# Mutations in a Minibinder for a Bacteroidota SRPBCC Domain-Containing Protein

The target is an SRPBCC domain-containing protein from Bacteroidota, with the sequence: MEKFQITINASREKVWDILWDEDTYPVWTAPFSESSQVETDQWKEGSKVLFIDGDSGEGMVSTIAKNIPGEFMSFRHIGIYKNGVEDTESAQAREWSGEENYTLKTVNGKTELVVEMDIDEQHKSMFEDLWPKALRTVKELAEEK
The binder is a 73-residue minibinder, and its starting design, the first reference, is: PAKFFLWLGITKMPELKEAVEKVKTAKPLSKDELKEIAAIYKVLVRSIFKEEAKKYAKENLSPEQFKQVEEAV
Every structure and every binding outcome described here is computed by a model; none of it has been measured in an experiment.

1. Q: Does F5→Y, in the binder's first helix, improve binding, or is it a liability?
A: Neither; it is predicted to be neutral, so the reference keeps F5. In the reference, F5 rests against the target's F32, S33 and S36, and Y5 touches the same three residues. The only contact lost is a neighbor's, between the binder's P1 and the target's Y102. Tyrosine is also aromatic and close to phenylalanine in size, which probably explains why so little changes.

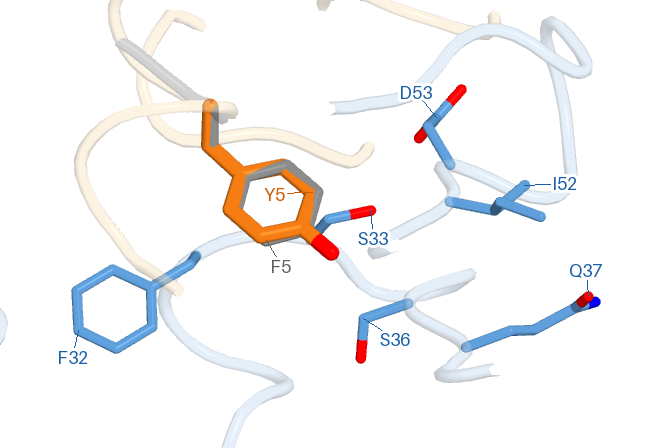
Close-up of F5→Y, with the old side chain in gray, the new one in orange and target residues including F32, S33 and S36 in blue. Only one of the repeated predictions is pictured each time, with dashes for its possible hydrogen bonds; a bond that most other predictions lack is treated as absent in the text.

2. Q: I wonder if you could help me understand the effect of A2→K, at the start of the binder's first helix, on how well the binder recognises the target.
A: Recognition is predicted to suffer, and A2 stays in the reference. A2 is a small side chain lying among the target's F32, M117, F127 and W131. The model can't place K2 reliably, so its new contacts are unknown. A likely reason for the loss is that a charged lysine is poorly suited to such greasy surroundings.

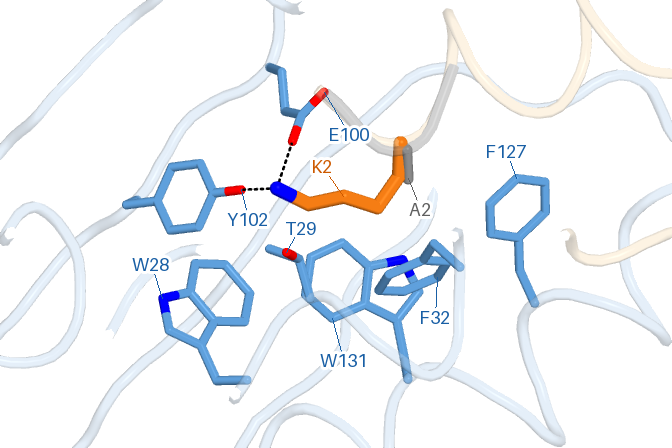
Close-up of A2→K, with target residues including F32, F127 and W131.

3. Q: Describe how the variant carrying F4→P, L6→Y and L8→A in the first helix and R46→M in the second binds the target compared with the reference.
A: It is predicted to bind much more weakly, and none of the four mutations is kept. In the reference, F4 sits against the target's I52, D53, E58, G59 and M60, L6 against W96, H123, M126 and F127, and L8 against D53. R46 forms salt bridges with the target's E34 and D55. The variant's own pose is too uncertain to read. Losing the arginine's charge would remove those salt bridges, but the four effects can't be separated.

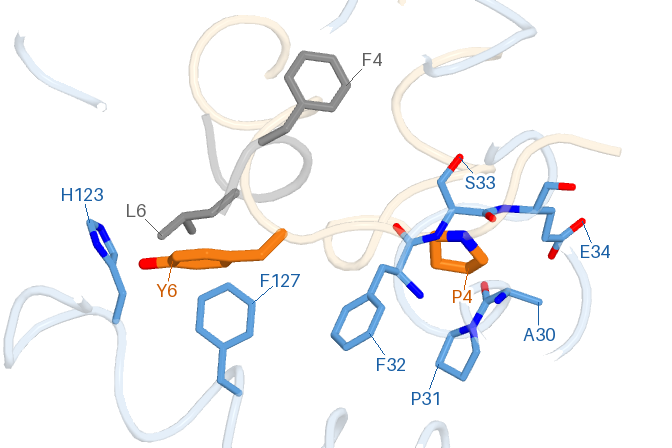
Close-up of L6→Y and F4→P, with the variant laid onto the earlier design's pose and target residues including F32, H123 and F127.

4. Q: Does combining K3→R, L8→A and K12→R in the first helix with R46→S in the second weaken the interaction between the binder and the target?
A: Yes, the interaction is predicted to weaken, and the reference is unchanged. K3 lies against the target's H77 and W96, and its side chain hydrogen-bonds to the backbone of S97. K12 pairs with the target's E58, L8 touches D53, and R46 pairs with E34 and D55. Again the model offers no dependable pose for the new side chains. Two of the swaps keep their positive charge while R46→S gives one up, which may matter, though this variant can't single it out.

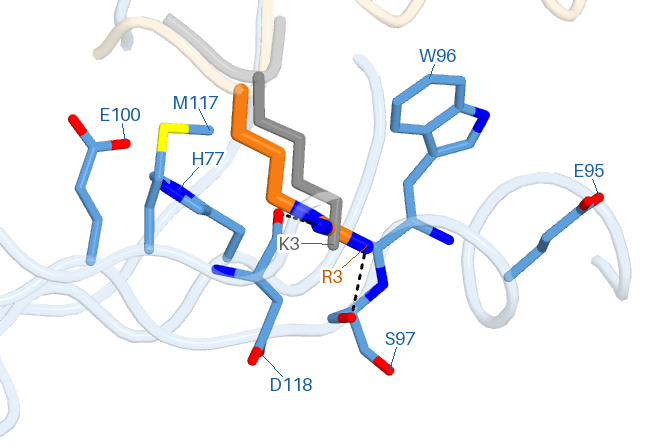
Close-up of K3→R, with target residues including H77, W96 and S97.

5. Q: Is I48→M, in the loop that follows the binder's second helix, harmful or helpful to the complex with the target?
A: Helpful, and by a large margin in the prediction; M48 becomes part of the reference. I48 touches the target's F32, M126 and L130, and its backbone pairs with that of F32. M48 keeps all of this and also reaches the target's F127. Methionine is longer and more flexible than isoleucine, which probably lets it cover more of this hydrophobic patch.

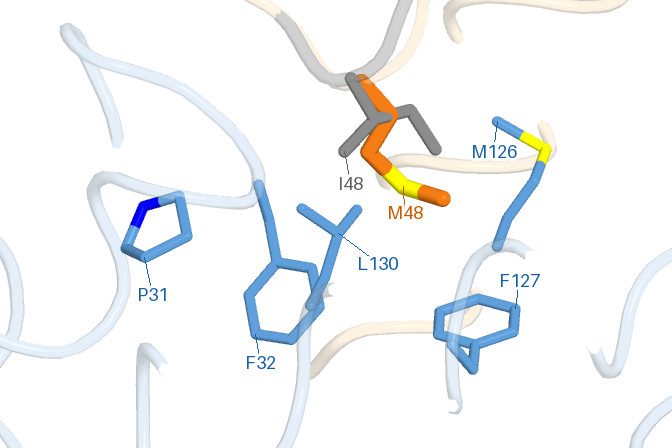
Close-up of I48→M, with target residues F32, M126, F127 and L130 among those drawn.

6. Q: With M48 now in place, does A2→K improve binding, or is it a liability?
A: It's a predicted liability, and A2 stays. This time K2 can be placed. It gains a salt bridge with the target's E100, a hydrogen bond to Y102 and contact with W28, but gives up F127. Nearby, the binder's P1, K3 and F4 lose contact with the target's F75, H77 and I52 respectively. The new polar bonds apparently don't repay the cost of putting a charge into a mostly hydrophobic site.

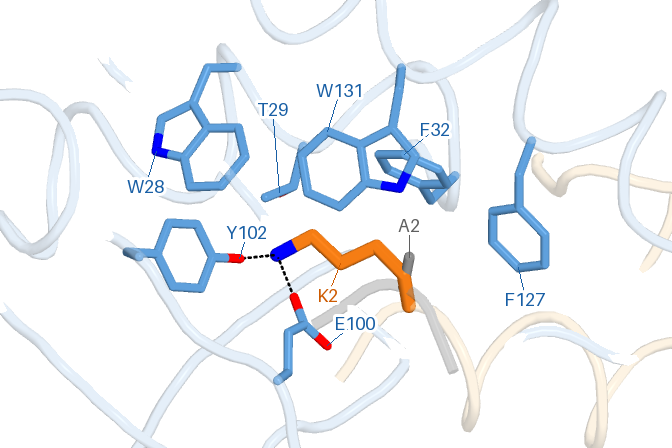
Close-up of A2→K in the M48 background, with target residues including W28, E100, Y102 and F127.

7. Q: I wonder if you could help me understand the effect of R46→T, in the binder's second helix, on how well the binder recognises the target.
A: Recognition is predicted to suffer, so R46 is retained. R46 forms salt bridges with the target's E34 and D55. T46 keeps the backbone pairing with E34 and makes a hydrogen bond to D55, but it has no charge with which to form either salt bridge. The binder's K42 picks up a salt bridge with D55, while V43 loses its contact there. The lost charge is the likeliest cause, and K42 seems not to make up for it.

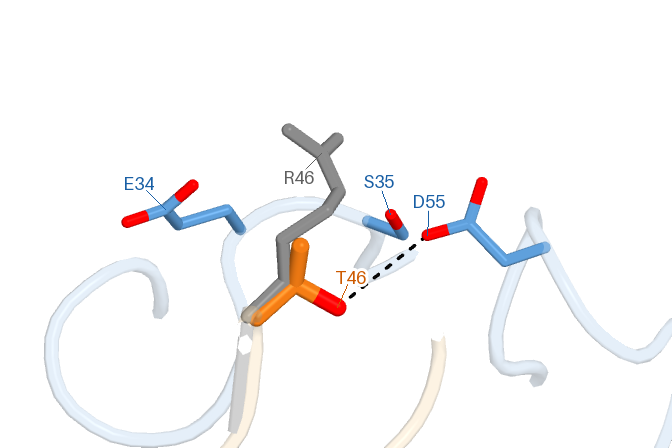
Close-up of R46→T, with target residues E34, S35 and D55.

8. Q: Describe how the A2→V variant binds the target compared with the reference.
A: It is predicted to bind about as well as the reference, which keeps A2. V2 touches the same target residues as A2, namely F32, M117, F127 and W131, and keeps the backbone hydrogen bond to E100. Around it, P1 and K3 gain contacts, while F4 and W7 lose some. Valine is larger than alanine but still nonpolar, so it plausibly suits the same surroundings.

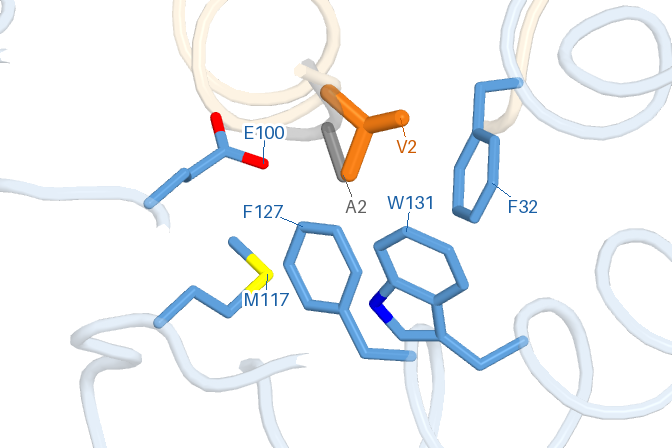
Close-up of A2→V, with target residues F32, E100, M117, F127 and W131.

9. Q: Does F5→L, in the first helix, weaken the interaction between the binder and the target?
A: Yes, it is predicted to weaken it greatly, and F5 remains. L5 still touches the target's F32 and S33 but no longer reaches S36. The binder's K42 gains a salt bridge with the target's D55, yet the variant falls far behind. Leucine is smaller than phenylalanine and lacks its aromatic ring, a probable handicap beside F32.

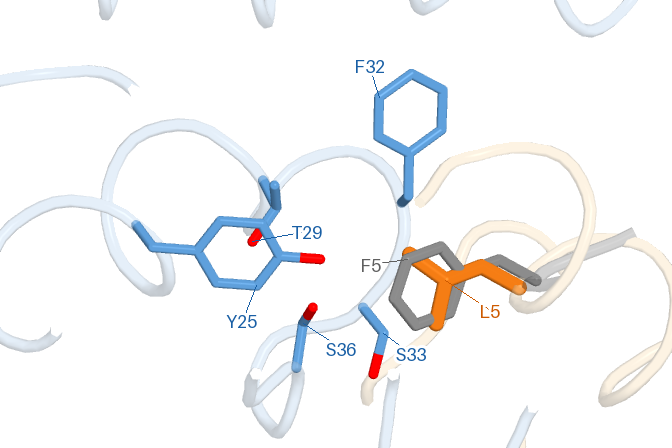
Close-up of F5→L, with target residues including F32, S33 and S36.

10. Q: Is F5→W, at the same position, harmful or helpful to the complex with the target?
A: Harmful, with a large predicted loss, so F5 stays once more. W5 retains F32, S33 and S36 and even adds the target's D53, while the binder's W7 loses contact with E58. These contacts don't account for so large a drop. Tryptophan's extra bulk may be hard to fit here, but that is only a guess.

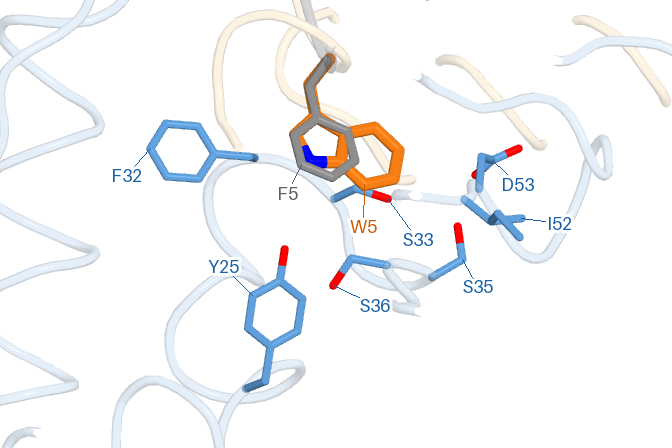
Close-up of F5→W, with target residues including F32, S33, S36 and D53.

11. Q: Does the combination of F5→L and I10→P in the first helix with S47→T and F49→Y in the loop after the second improve binding, or is it a liability?
A: It's a serious predicted liability, and nothing from it is adopted. L5 loses the target's S36, and P10 loses the contact that I10 makes with W96. T47 sits against S33, and Y49 still touches M126, as F49 does. Proline tends to disrupt helices, so I10→P may add to the harm, but F5→L is already very damaging alone and the shares can't be divided.

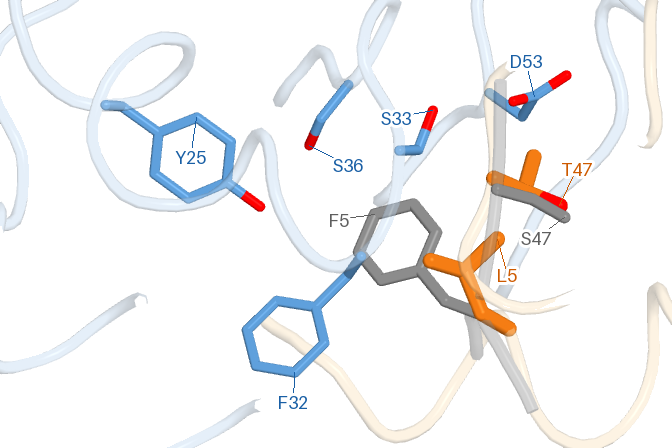
Close-up of F5→L and S47→T, with target residues including F32, S33 and S36.

12. Q: I wonder if you could help me understand the effect of L6→S in the first helix, K42→R in the second and S47→V in the following loop on how well the binder recognises the target.
A: Recognition is predicted to suffer badly, and the reference stands. L6 touches the target's W96, H123 and F127, whereas S6 keeps only F127. R42 gains a salt bridge with D55, and V47 rests on S33. Elsewhere, M48 loses the target's F32. Serine is small and polar, so it probably fills this hydrophobic site poorly, although the variant doesn't isolate L6→S.

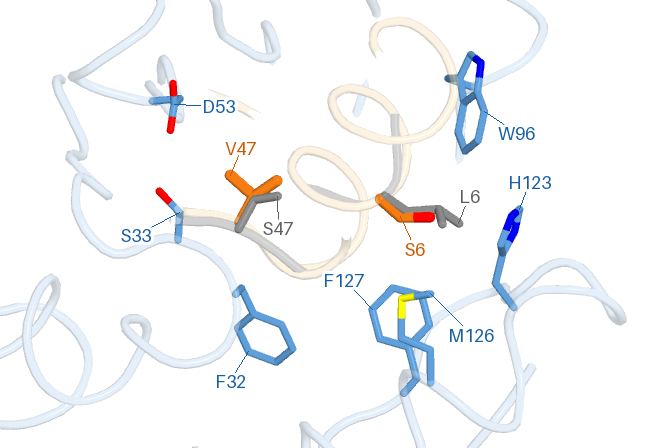
Close-up of L6→S and S47→V, with target residues including S33, W96, H123 and F127.

13. Q: Describe how the F49→W variant, altered in the loop after the second helix, binds the target compared with the reference.
A: Its predicted binding is about the same, and F49 is kept. Both F49 and W49 touch the target's M126. The binder's K3 gains contact with M60, and S47 with S33, without a clear benefit. Both side chains are large and aromatic, which may be enough for this single contact.

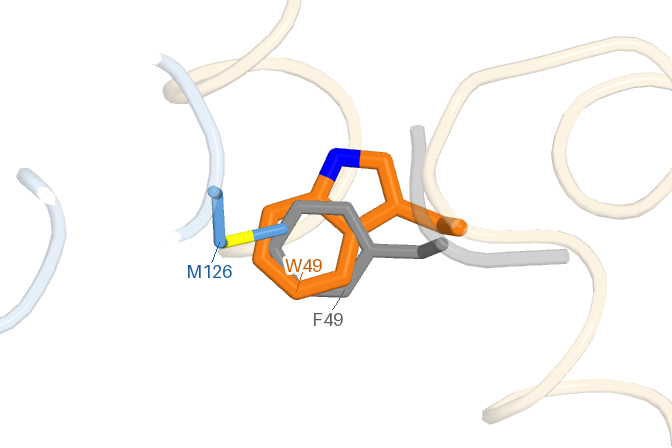
Close-up of F49→W, with target residue M126.

14. Q: Does F4→Y, in the first helix, weaken the interaction between the binder and the target?
A: Yes, the predicted weakening is large, and F4 stays. F4 touches the target's F51, I52, D53, E58, G59 and M60, but Y4 holds on to only G59 and M60. Tyrosine differs from phenylalanine by one polar hydroxyl, which this site seems not to accommodate.

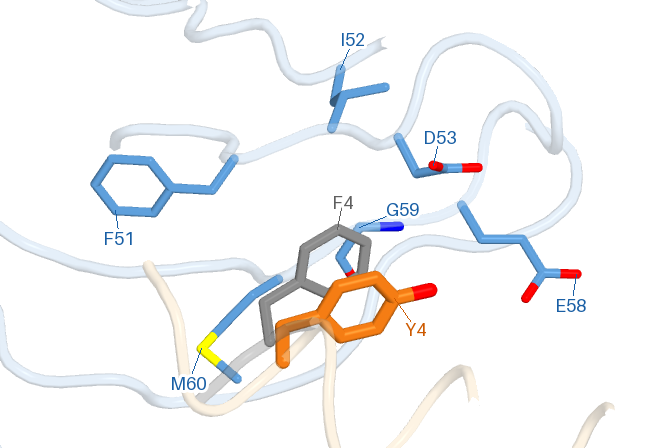
Close-up of F4→Y, with target residues F51, I52, D53, E58, G59 and M60.

15. Q: Is the set F4→L and F5→K in the first helix, with S47→D in the loop, harmful or helpful to the complex with the target?
A: Harmful, again by a large predicted margin, and the reference is untouched. It replaces two aromatic side chains, F4 against the target's F51, I52, D53, E58, G59 and M60, and F5 against F32, S33 and S36. S47 makes only slight contact with F32 and S33. The variant's pose is unreliable, so its new contacts can't be described. Swapping an aromatic ring for a charge at position 5 is a plausible problem, but not an isolated one.

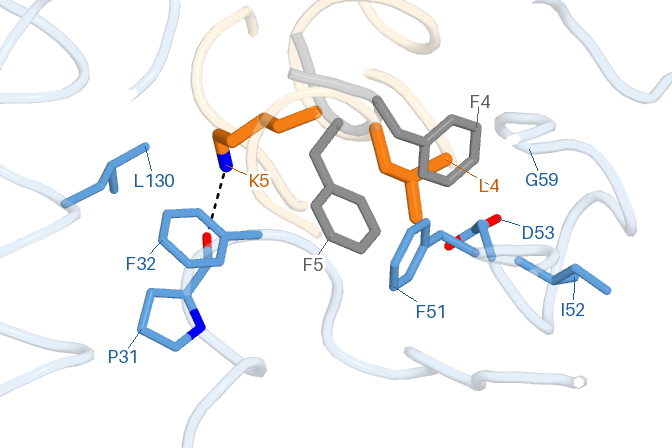
Close-up of F4→L and F5→K, with target residues including F32, F51, I52 and M60's neighbor G59.

16. Q: Does combining F4→I and K22→R in the first helix with K27→E and S47→G in loops improve binding, or is it a liability?
A: It is predicted to improve binding, and all four mutations enter the reference. I4 keeps the target's F51, I52, G59 and M60 but loses D53 and E58. Positions 22 and 27 have no steady target contact before or after, and G47 touches F32 and S33 as lightly as S47 did. The binder's K3 gains a backbone hydrogen bond to E100, and W7 gains G59 and M60. Isoleucine is at least nonpolar, like phenylalanine, but the contacts don't show which mutation brings the gain.

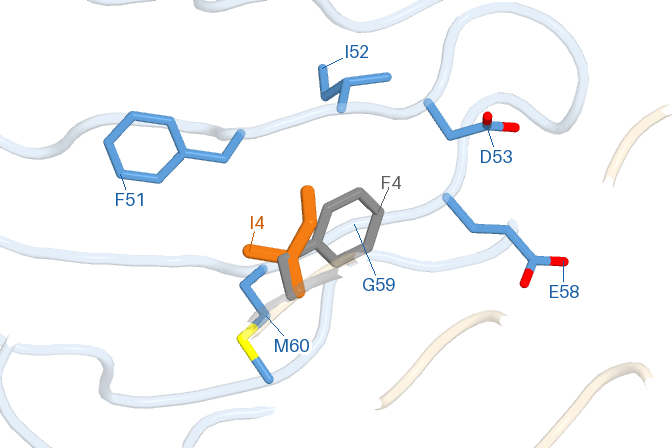
Close-up of F4→I, with target residues F51, I52, D53, E58, G59 and M60.

17. Q: I wonder if you could help me understand the effect of I4→F, I10→V and P14→E, all in the first helix, on how well the binder recognises the target.
A: Recognition is predicted to improve, and the reference takes on all three, which returns position 4 to phenylalanine. F4 regains the target's D53 while keeping F51, I52, G59 and M60. V10 keeps W96 but loses H123, and E14 has no steady target contact. F5 gains T29 and loses D53, V43 loses D55 and S56, and the binder's E15 now lies near the like-charged E58. The larger aromatic ring at position 4 may help, but the gain belongs to the set.

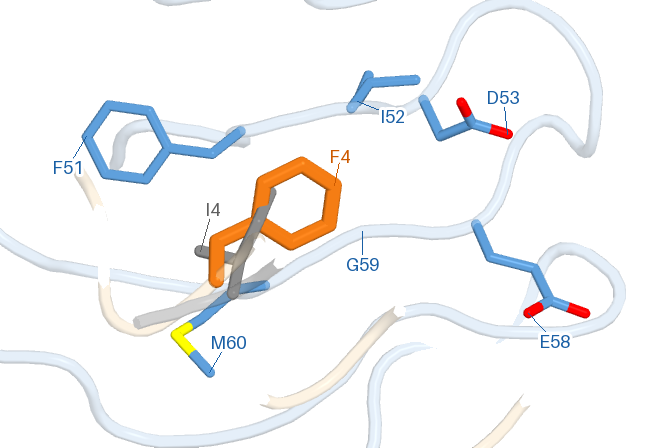
Close-up of I4→F, with target residues F51, I52, D53, E58, G59 and M60.

18. Q: Describe how the variant with V10→E in the first helix, P28→L in the loop between the helices and M48→I in the loop after the second binds the target compared with the reference.
A: It is predicted to bind more weakly, and none of the three is accepted. E10 still touches the target's W96 and adds a hydrogen bond to H123. L28, like P28, has no steady target contact. I48 loses F127, the contact that M48 had added, and K3 loses its backbone hydrogen bond to E100. The shorter isoleucine probably covers the hydrophobic patch less fully, though V10→E may also contribute.

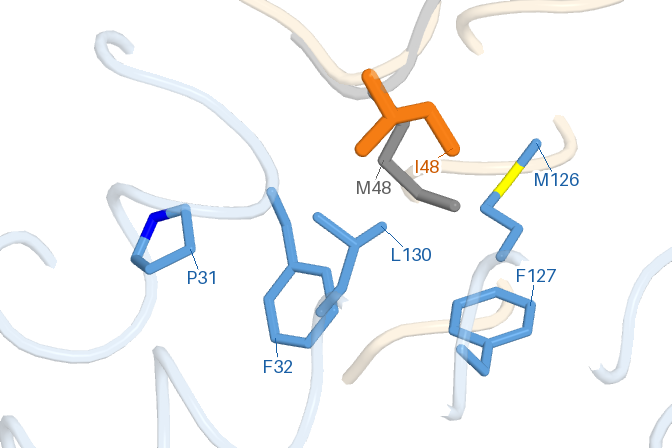
Close-up of M48→I, with target residues including F32, M126, F127 and L130.

The best design overall is the variant from question 17, predicted to be far better than the starting design, from which it differs by I10→V, P14→E, K22→R, K27→E, S47→G and I48→M: PAKFFLWLGVTKMEELKEAVERVKTAEPLSKDELKEIAAIYKVLVRGMFKEEAKKYAKENLSPEQFKQVEEAV

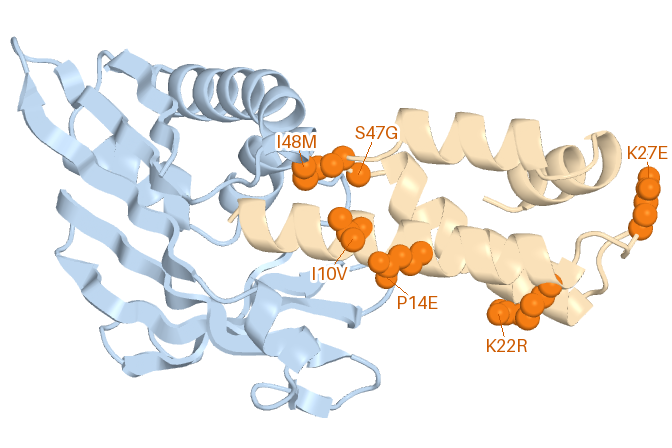
The whole final complex, with the target in pale blue, the binder in pale orange and the side chains that differ from the start as orange spheres.

What does this target want from a binder? The predictions favor a first helix that presents nonpolar side chains to it. Position 2 wants a small one: alanine and valine do equally well, while lysine loses both times. Position 4 favors phenylalanine, and tyrosine is much worse; isoleucine appears only within a successful set, so its own effect is unknown. Position 5 needs an aromatic ring of the right size. Tyrosine matches phenylalanine there, at least in the starting design, but leucine and tryptophan are both far worse. Leucine at position 6 covers the target's W96, H123 and F127, and its replacements fail only in combinations, so its importance is likely but unproven.

In the loop after the second helix, methionine at position 48 is the clearest single gain, reaching the target's F32, M126, F127 and L130. Position 49 accepts phenylalanine or tryptophan against M126. Charge pays where the target is acidic: R46 faces E34 and D55, and the uncharged threonine is worse. K12 likewise pairs with E58, though no variant tests it alone. The predictions advise against a charge at position 2, a hydroxyl at position 4 and a change of size at position 5. They also warn that an added salt bridge or hydrogen bond need not repay a poorer fit elsewhere.